Designing a nanobody against a Bacillaceae PD-(D/E)XK nuclease family protein

An isoleucine on a loop is the landmark of this site on the target, a PD-(D/E)XK nuclease family protein from Bacillaceae. It offers a hydrophobic surface near a helix bearing a glutamate and a lysine. All structures here, and all verdicts on binding, come from calculation rather than measurement.

Target sequence: MAEEVLTEVPFTLKVEREHSLYSLITANPADKHPFFLKGTIDLIYKKNGTWTIVDYKTDRAKQVEDYEKLQAFYRSQLSFYKYAWEELTGEIVTRDLLYFLEPNKIIAN

Starting nanobody: QVQLQESGGGLVQAGGSLRLSCAASGNTFSFIRSGWYRQAPGKEREFVAAISENGRTAYADSVKGRFTISRDNAKNTVYLQMNSLKPEDTAVYYCASGFWLYWGQGTQVTVSS

Folding the sequences together gives this model.
């Protein structure tokens, strides 16, 4: 049983040039300004003392053989979600799950 | 691009110790959020330990008090000190960084009874 469950958690995240995730936002090495990202975490829950993010996807799971490609595509998004949660709360996210509603498949990372 | 390389695995008797290392290269941000996961044959990969950008740590209940994660930014390396090893700790250990965006290839740890 999850200790705590939150859905549709909005965030605004400032990403400084020095941050490890900065290069995922821009490929231009001359960029030095911070970026401000806004988003919403679909579901986050706490179990056994750590947080798990769940992200639901509806439209990219038509082909079962494409799941590894879809995981790679969404991996950077989930990194920003984890960063946002840890900045907001000070608590570490240790797991993420991509849940493809069609064909009802879960990819854990 | 960040590339991670684990080392320090091997065969050890129960009750023994090992120290795993994870060296980061490419984009230099070894002081970023990092962690260790493990996977035994036929089981799901499980969380072991993590260290945040500001030095906070988290551990799986099964390893608390026995394992310690640490980071050396000057060497671009994250460590996992594993003490009081049990046969149940036998697994391939993976390091992860960049909020789990980057993963290493894994290092085998085998604990004999």
């Amino acid at each position: 049983m999850a200790e705590e469950v939150l859905t549709e958690v909005p965030f605004t995240l400032k990403v400084e040039r020095e941050h490890s995730l900065y290069s995922l936002i821009t490929a231009n090495p001359a960029d030095k300004h911070p970026f401000f990202l806004k988003g919403t975490i679909d579901l986050i829950y706490k179990k056994n003392g750590t947080w798990t993010i769940v992200d639901y996807k509806t439209d990219r799971a038509k082909q079962v053989e494409d799941y590894e490609k879809l995981q790679a595509f969404y991996r950077s998004q989930l990194s920003f979600y984890k960063y946002a949660w840890e900045e907001l709360t000070g608590e570490i996210v240790t797991r993420d799950l991509l849940y493809f509603l069609e064909p009802n498949k879960i990819i854990a990372n | 691009q960040v590339q991670l390389q684990e080392s320090g695995g091997g065969l050890v008797q129960a009750g023994g110790s090992l120290r795993l290392s994870c060296a980061a290269s490419g984009n230099t941000f070894s002081f970023i959020r990092s962690g260790w996961y493990r996977q035994a044959p036929g089981k799901e990969r499980e969380f072991v330990a993590a260290i945040s950008e500001n030095g906070r740590t988290a551990y799986a209940d099964s390893v608390k008090g026995r394992f310690t994660i640490s980071r050396d930014n000057a060497k671009n390396t994250v460590y996992l000190q594993m003490n009081s090893l049990k046969p149940e700790d036998t697994a391939v250990y993976y390091c992860a960084s960049g909020f789990w965006l980057y993963w290493g290839q894994g290092t085998q740890v085998t604990v004999s009874s």

Numbering is sequential along each chain, not by an antibody scheme. Initially, binder R33, A50, S52 and A58 surround that isoleucine, I92, and R33 forms a salt bridge with target E86. In CDR3, F99 lies among target H19, L21, S79, K82, Y83 and E86. Each round mutates the current lead, beginning with this nanobody.

Round 1. S30→K/F31→M is predicted to strengthen binding and becomes the current lead. Neither CDR1 position had a steady contact; now K30 grazes target S20, while binder A58 loses its packing against target I92. These contacts hardly explain the gain.

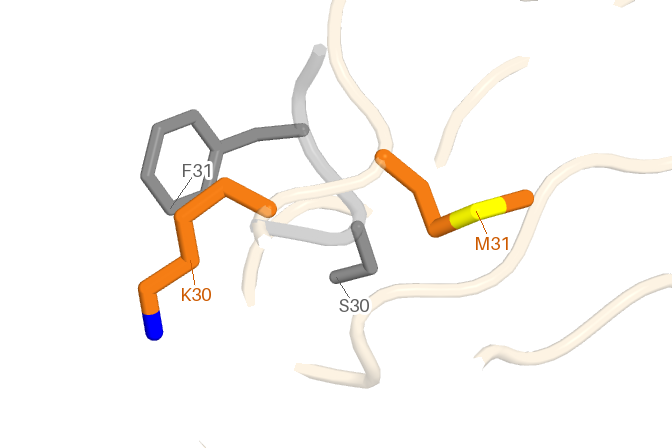
S30→K/F31→M, with old side chains gray and new ones orange; target residues, blue in other close-ups, are too distant to appear. The close-ups each come from a single predicted structure, whose polar contacts are dashed; the text follows the consensus of the predictions, so the two can differ.

Round 2. I51→L/S52→F/R56→K/Y102→I is expected to reduce affinity sharply, leaving no reliable model of the complex. In the current lead, CDR2 residue S52 rests on target I92 and R56 hydrogen-bonds to the backbone of target G90. Phenylalanine may crowd that loop, but four simultaneous mutations obscure the cause.

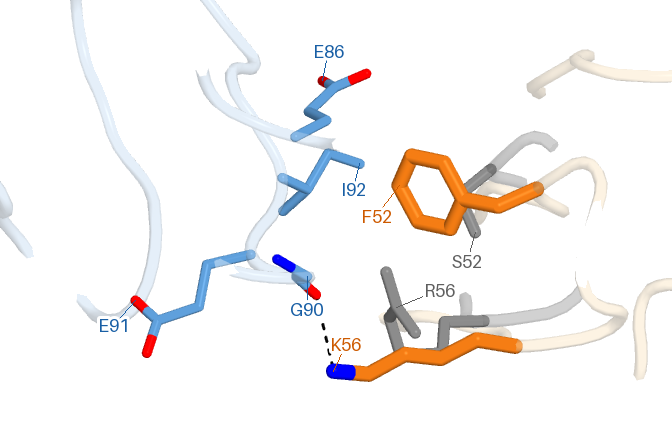
R56→K/S52→F beside target E86, G90, E91 and I92.

Round 3. F29→S/S52→Y/R56→I/F99→Y is strongly disfavored by the calculation, and the binder cannot be placed with confidence. It removes the ring lying against target S20 and the arginine bonded to target G90, either of which could matter, as could the added bulk beside target I92.

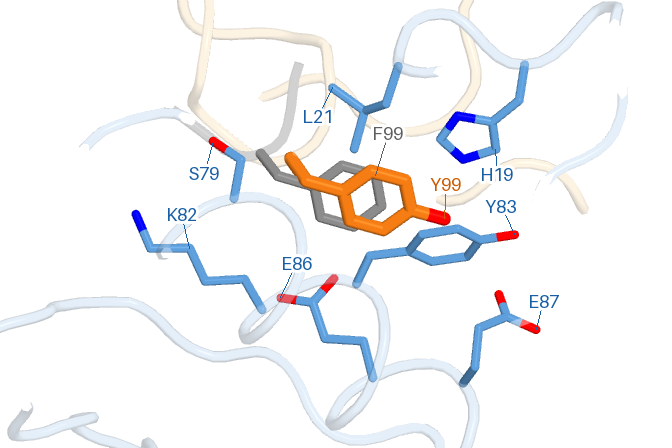
F99→Y among target H19, L21, S79, K82, Y83 and E86.

Round 4. With E53→W/Y102→L, the modelled interaction gets much weaker and its geometry becomes uncertain. Binder E53 hydrogen-bonds to target H19 but sits near the like-charged E87. Tryptophan removes that repulsion, yet may be too bulky; binder Y102 had only brushed target L24.

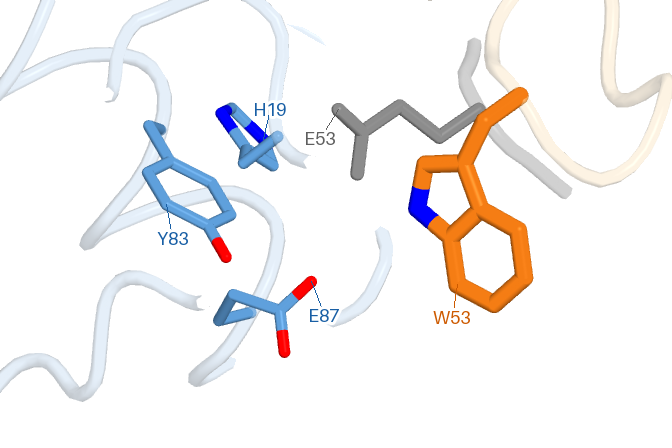
E53→W overlaid on the earlier pose, near target H19, Y83 and E87.

Round 5. E53→S/L101→W is predicted to diminish binding. Serine loses the hydrogen bond to target H19. In CDR3, W101 keeps leucine's contacts with target L24, R75 and S76 and adds a bond from its backbone to R75, apparently too little to compensate.

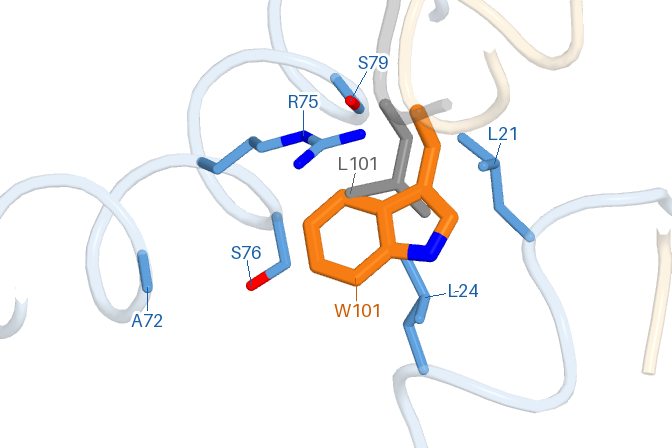
L101→W beside target L24, R75, S76 and S79.

Round 6. F99→Y/L101→Y is expected to enhance affinity, and both tyrosines are kept. Y99 retains most of phenylalanine's packing and adds a hydrogen bond to target H19, which its hydroxyl makes possible. Y101 packs only against target R75, while binder E53 switches its bond from target H19 to the S20 backbone. Tyrosine at 99 therefore seems unlikely to explain round 3 alone.

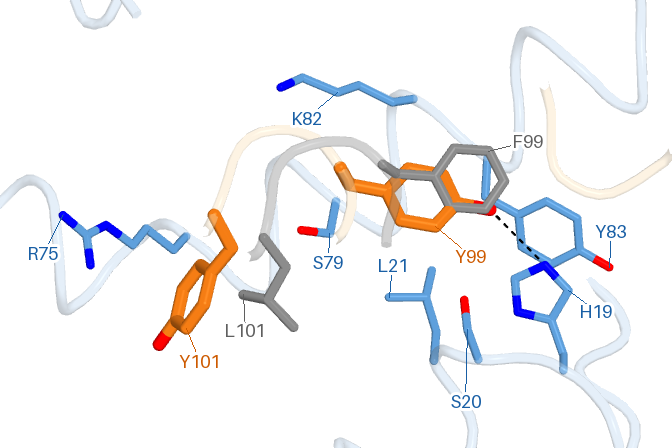
F99→Y/L101→Y with target H19, L21, R75, K82 and Y83.

Round 7. R56→Q/Y99→V is predicted to weaken binding greatly. Valine still meets target L21, K82 and Y83 but loses H19, and glutamine only skims target G90. The binder shifts, breaking the bond from its R33 to the target V93 backbone. Valine probably underfills the space a ring occupies.

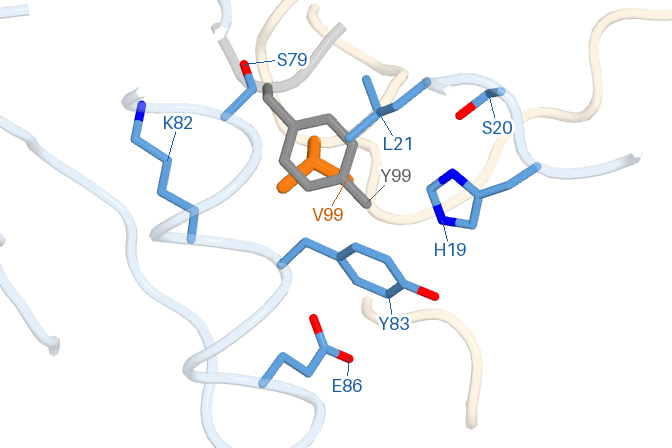
Y99→V among target H19, L21, K82 and Y83.

Round 8. E53→L/N54→L is heavily disfavored by the calculation, with no dependable pose. In the current lead, E53 hydrogen-bonds to target S20 and N54 lies at the edge of target E87. Leucine side chains cannot hydrogen-bond and likely suit this polar patch poorly.

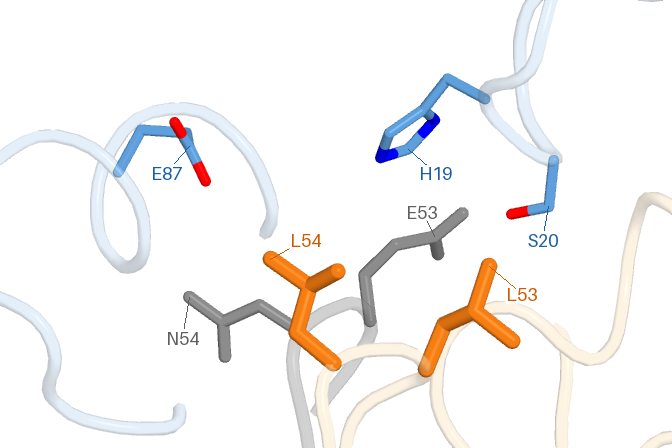
E53→L/N54→L overlaid on the earlier pose, near target H19, S20 and E87.

Round 9. I51→W/R56→S leaves predicted binding about the same and is not adopted. Light contact with target I92 and packing against G90 disappear, while the binder shifts to bring its F29 and I32 onto target S20. Arginine at 56 thus appears dispensable, at least in this combination.

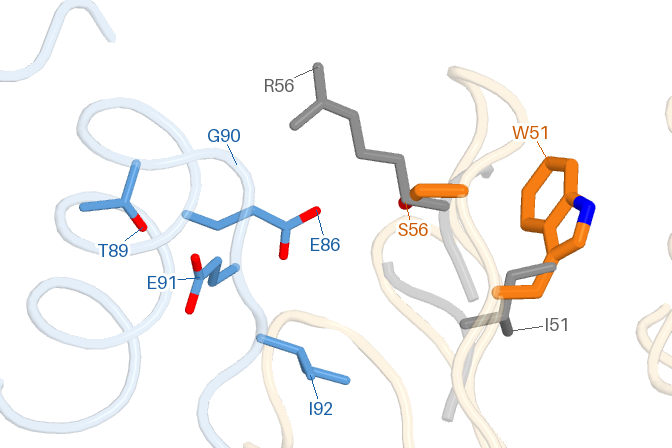
R56→S/I51→W near target E86, G90 and I92.

Round 10. After N54→P/Y99→F, the modelled interaction gets weaker. F99 stays against the target helix but loses both packing and hydrogen bond with H19, although binder E53 regains a bond there. The hydroxyl may matter, or proline may strain CDR2.

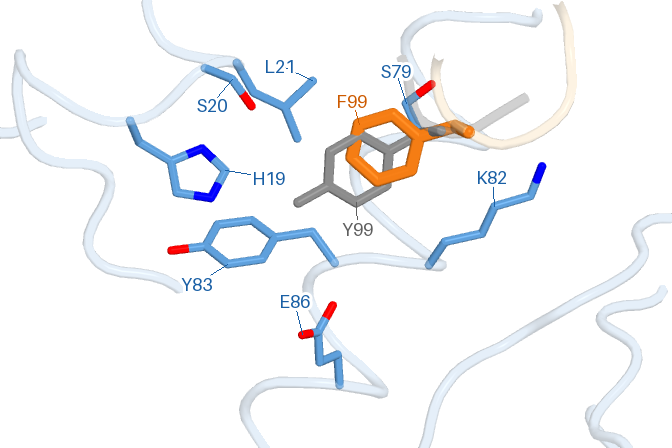
Y99→F among target H19, L21, S79, K82 and Y83.

Round 11. R56→G/T57→P/G98→S/Y99→E is expected to reduce affinity severely, and no trustworthy complex emerges. Glutamate puts a charge where the ring covered target L21 and Y83, probably a costly burial. The glycine and proline changes could also reshape the binder's loops.

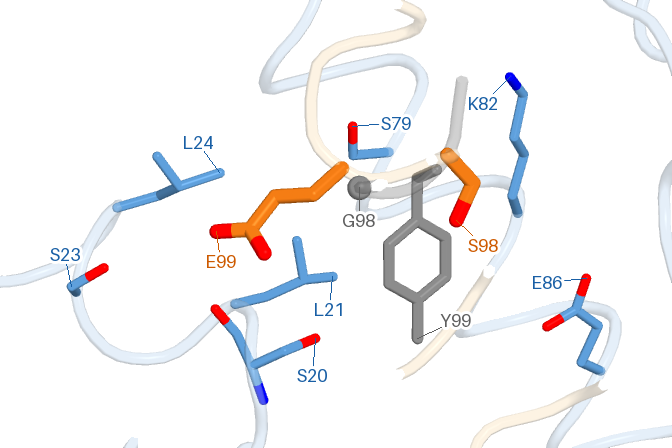
Y99→E/G98→S overlaid on the earlier pose, with target L21, S79, K82 and E86.

Round 12. A50→S/E53→R/Y99→R/Y101→I is predicted to diminish binding drastically, leaving the new contacts unresolved. The replaced residues touched target I92, S20, K82 and R75, respectively. Losing both rings and placing arginine near target K82 are plausible causes.

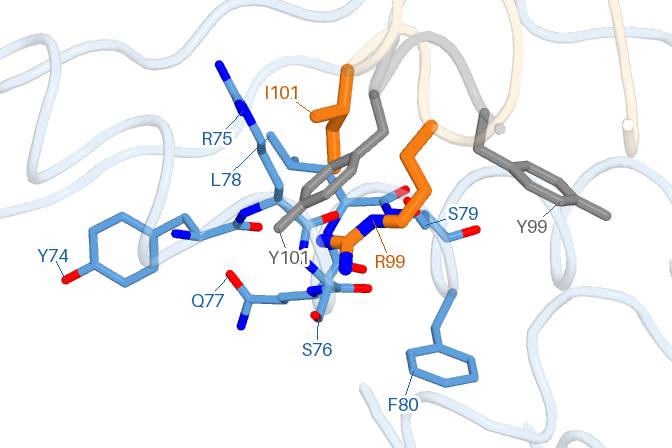
Y99→R/Y101→I overlaid on the earlier pose, near target R75, S76 and S79.

Round 13. M31→L/I32→Q/S52→R/A58→V is predicted to boost binding, and all four carry forward. R52 keeps serine's contact with target I92, adding a salt bridge to E86 and a hydrogen bond to the G90 backbone. V58 rests on I92 as alanine did, and L31 and Q32 make no steady contact. The binder shifts, bringing its F47 onto I92 and pairing its E44 with target R95. Arginine's reach and charge offer the likeliest explanation, though it is not tested alone.

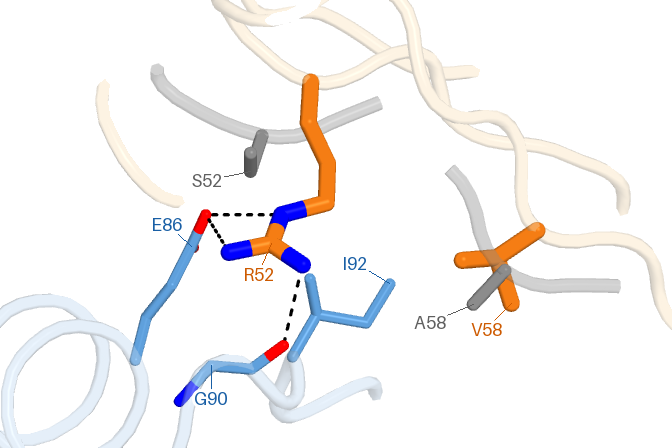
S52→R/A58→V with target E86, G90 and I92.

Round 14. With R33→E/Y99→V/Y101→R/Y102→K, the modelled interaction gets far weaker, and no convincing arrangement is found. The charge reversal at 33 would turn a salt bridge with target E86 into repulsion. CDR3 also loses three rings and gains positive charge near target R75.

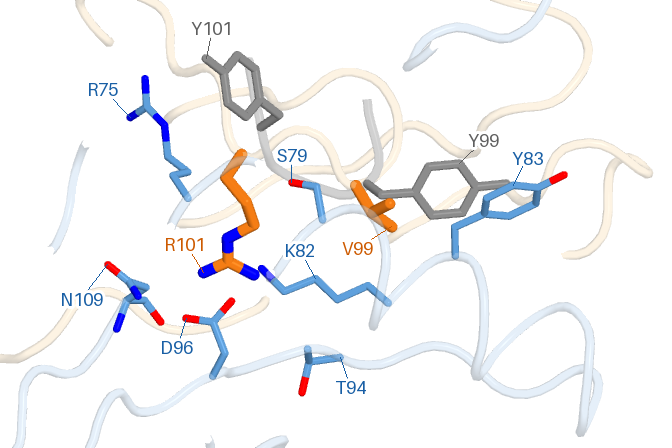
Y99→V/Y101→R overlaid on the earlier pose, with target R75, S79, K82 and Y83.

Round 15. R33→I/E53→D is favored by the calculation and becomes the current lead. I33 trades the salt bridge with target E86 for hydrophobic contact with I92, perhaps affordable because binder R52 already pairs with E86. Position 53 has no steady contact before or after, but binder Q32 now hydrogen-bonds to target H19 and the S20 backbone.

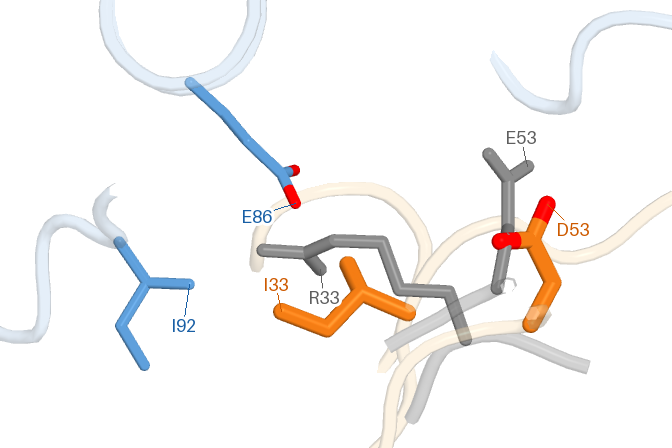
R33→I/E53→D with target E86 and I92.

Round 16. Q32→S/Y101→L is predicted to weaken binding substantially. The shorter serine loses glutamine's hydrogen bonds to target H19 and S20, and binder Y102 lets go of S20 too. L101 still covers target L24, R75 and S76, but its backbone no longer bonds to R75 and S79. The lost polar contacts probably outweigh the packing that remains.

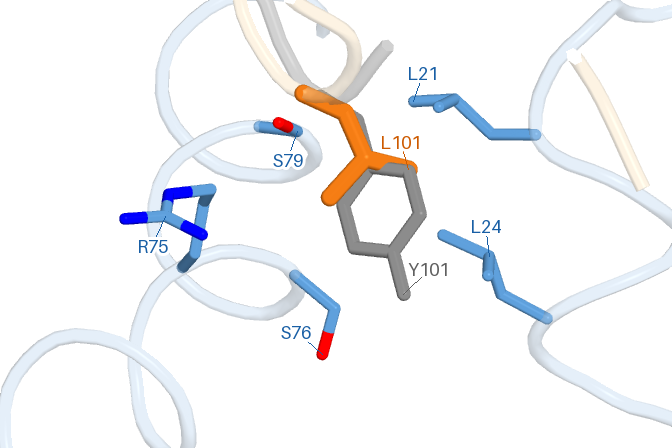
Y101→L beside target L21, L24, R75, S76 and S79.

The best design comes from round 15 and is predicted to bind far more strongly than the start. It carries S30→K/F31→L/I32→Q/R33→I/S52→R/E53→D/A58→V/F99→Y/L101→Y.

Final sequence: QVQLQESGGGLVQAGGSLRLSCAASGNTFKLQISGWYRQAPGKEREFVAAIRDNGRTVYADSVKGRFTISRDNAKNTVYLQMNSLKPEDTAVYYCASGYWYYWGQGTQVTVSS

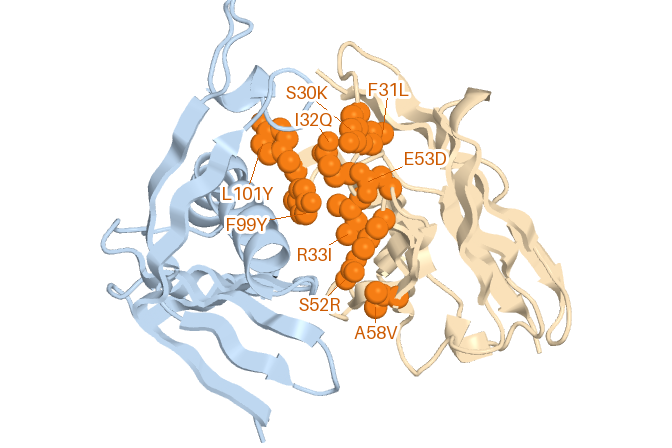
The final complex, target pale blue and binder pale orange, with side chains that differ from the start as orange spheres.

For this target, the predictions favor an aromatic ring at binder position 99, preferably tyrosine, among target H19, L21, K82 and Y83, with W100 against target K82 and another tyrosine at 101 beside target L24 and R75. They favor hydrophobic side chains at binder 33, 47 and 58 around target I92, arginine at 52 to reach target E86 and G90, and glutamine at 32 to bond with target H19 and S20. Framework Y37 and E44 add polar links to target T94 and R95.

The calculations disfavor variants with small or charged residues at binder 99, aromatics at 52, or large hydrophobic residues at 53. Every round combines mutations, so each of these single-position preferences remains an inference.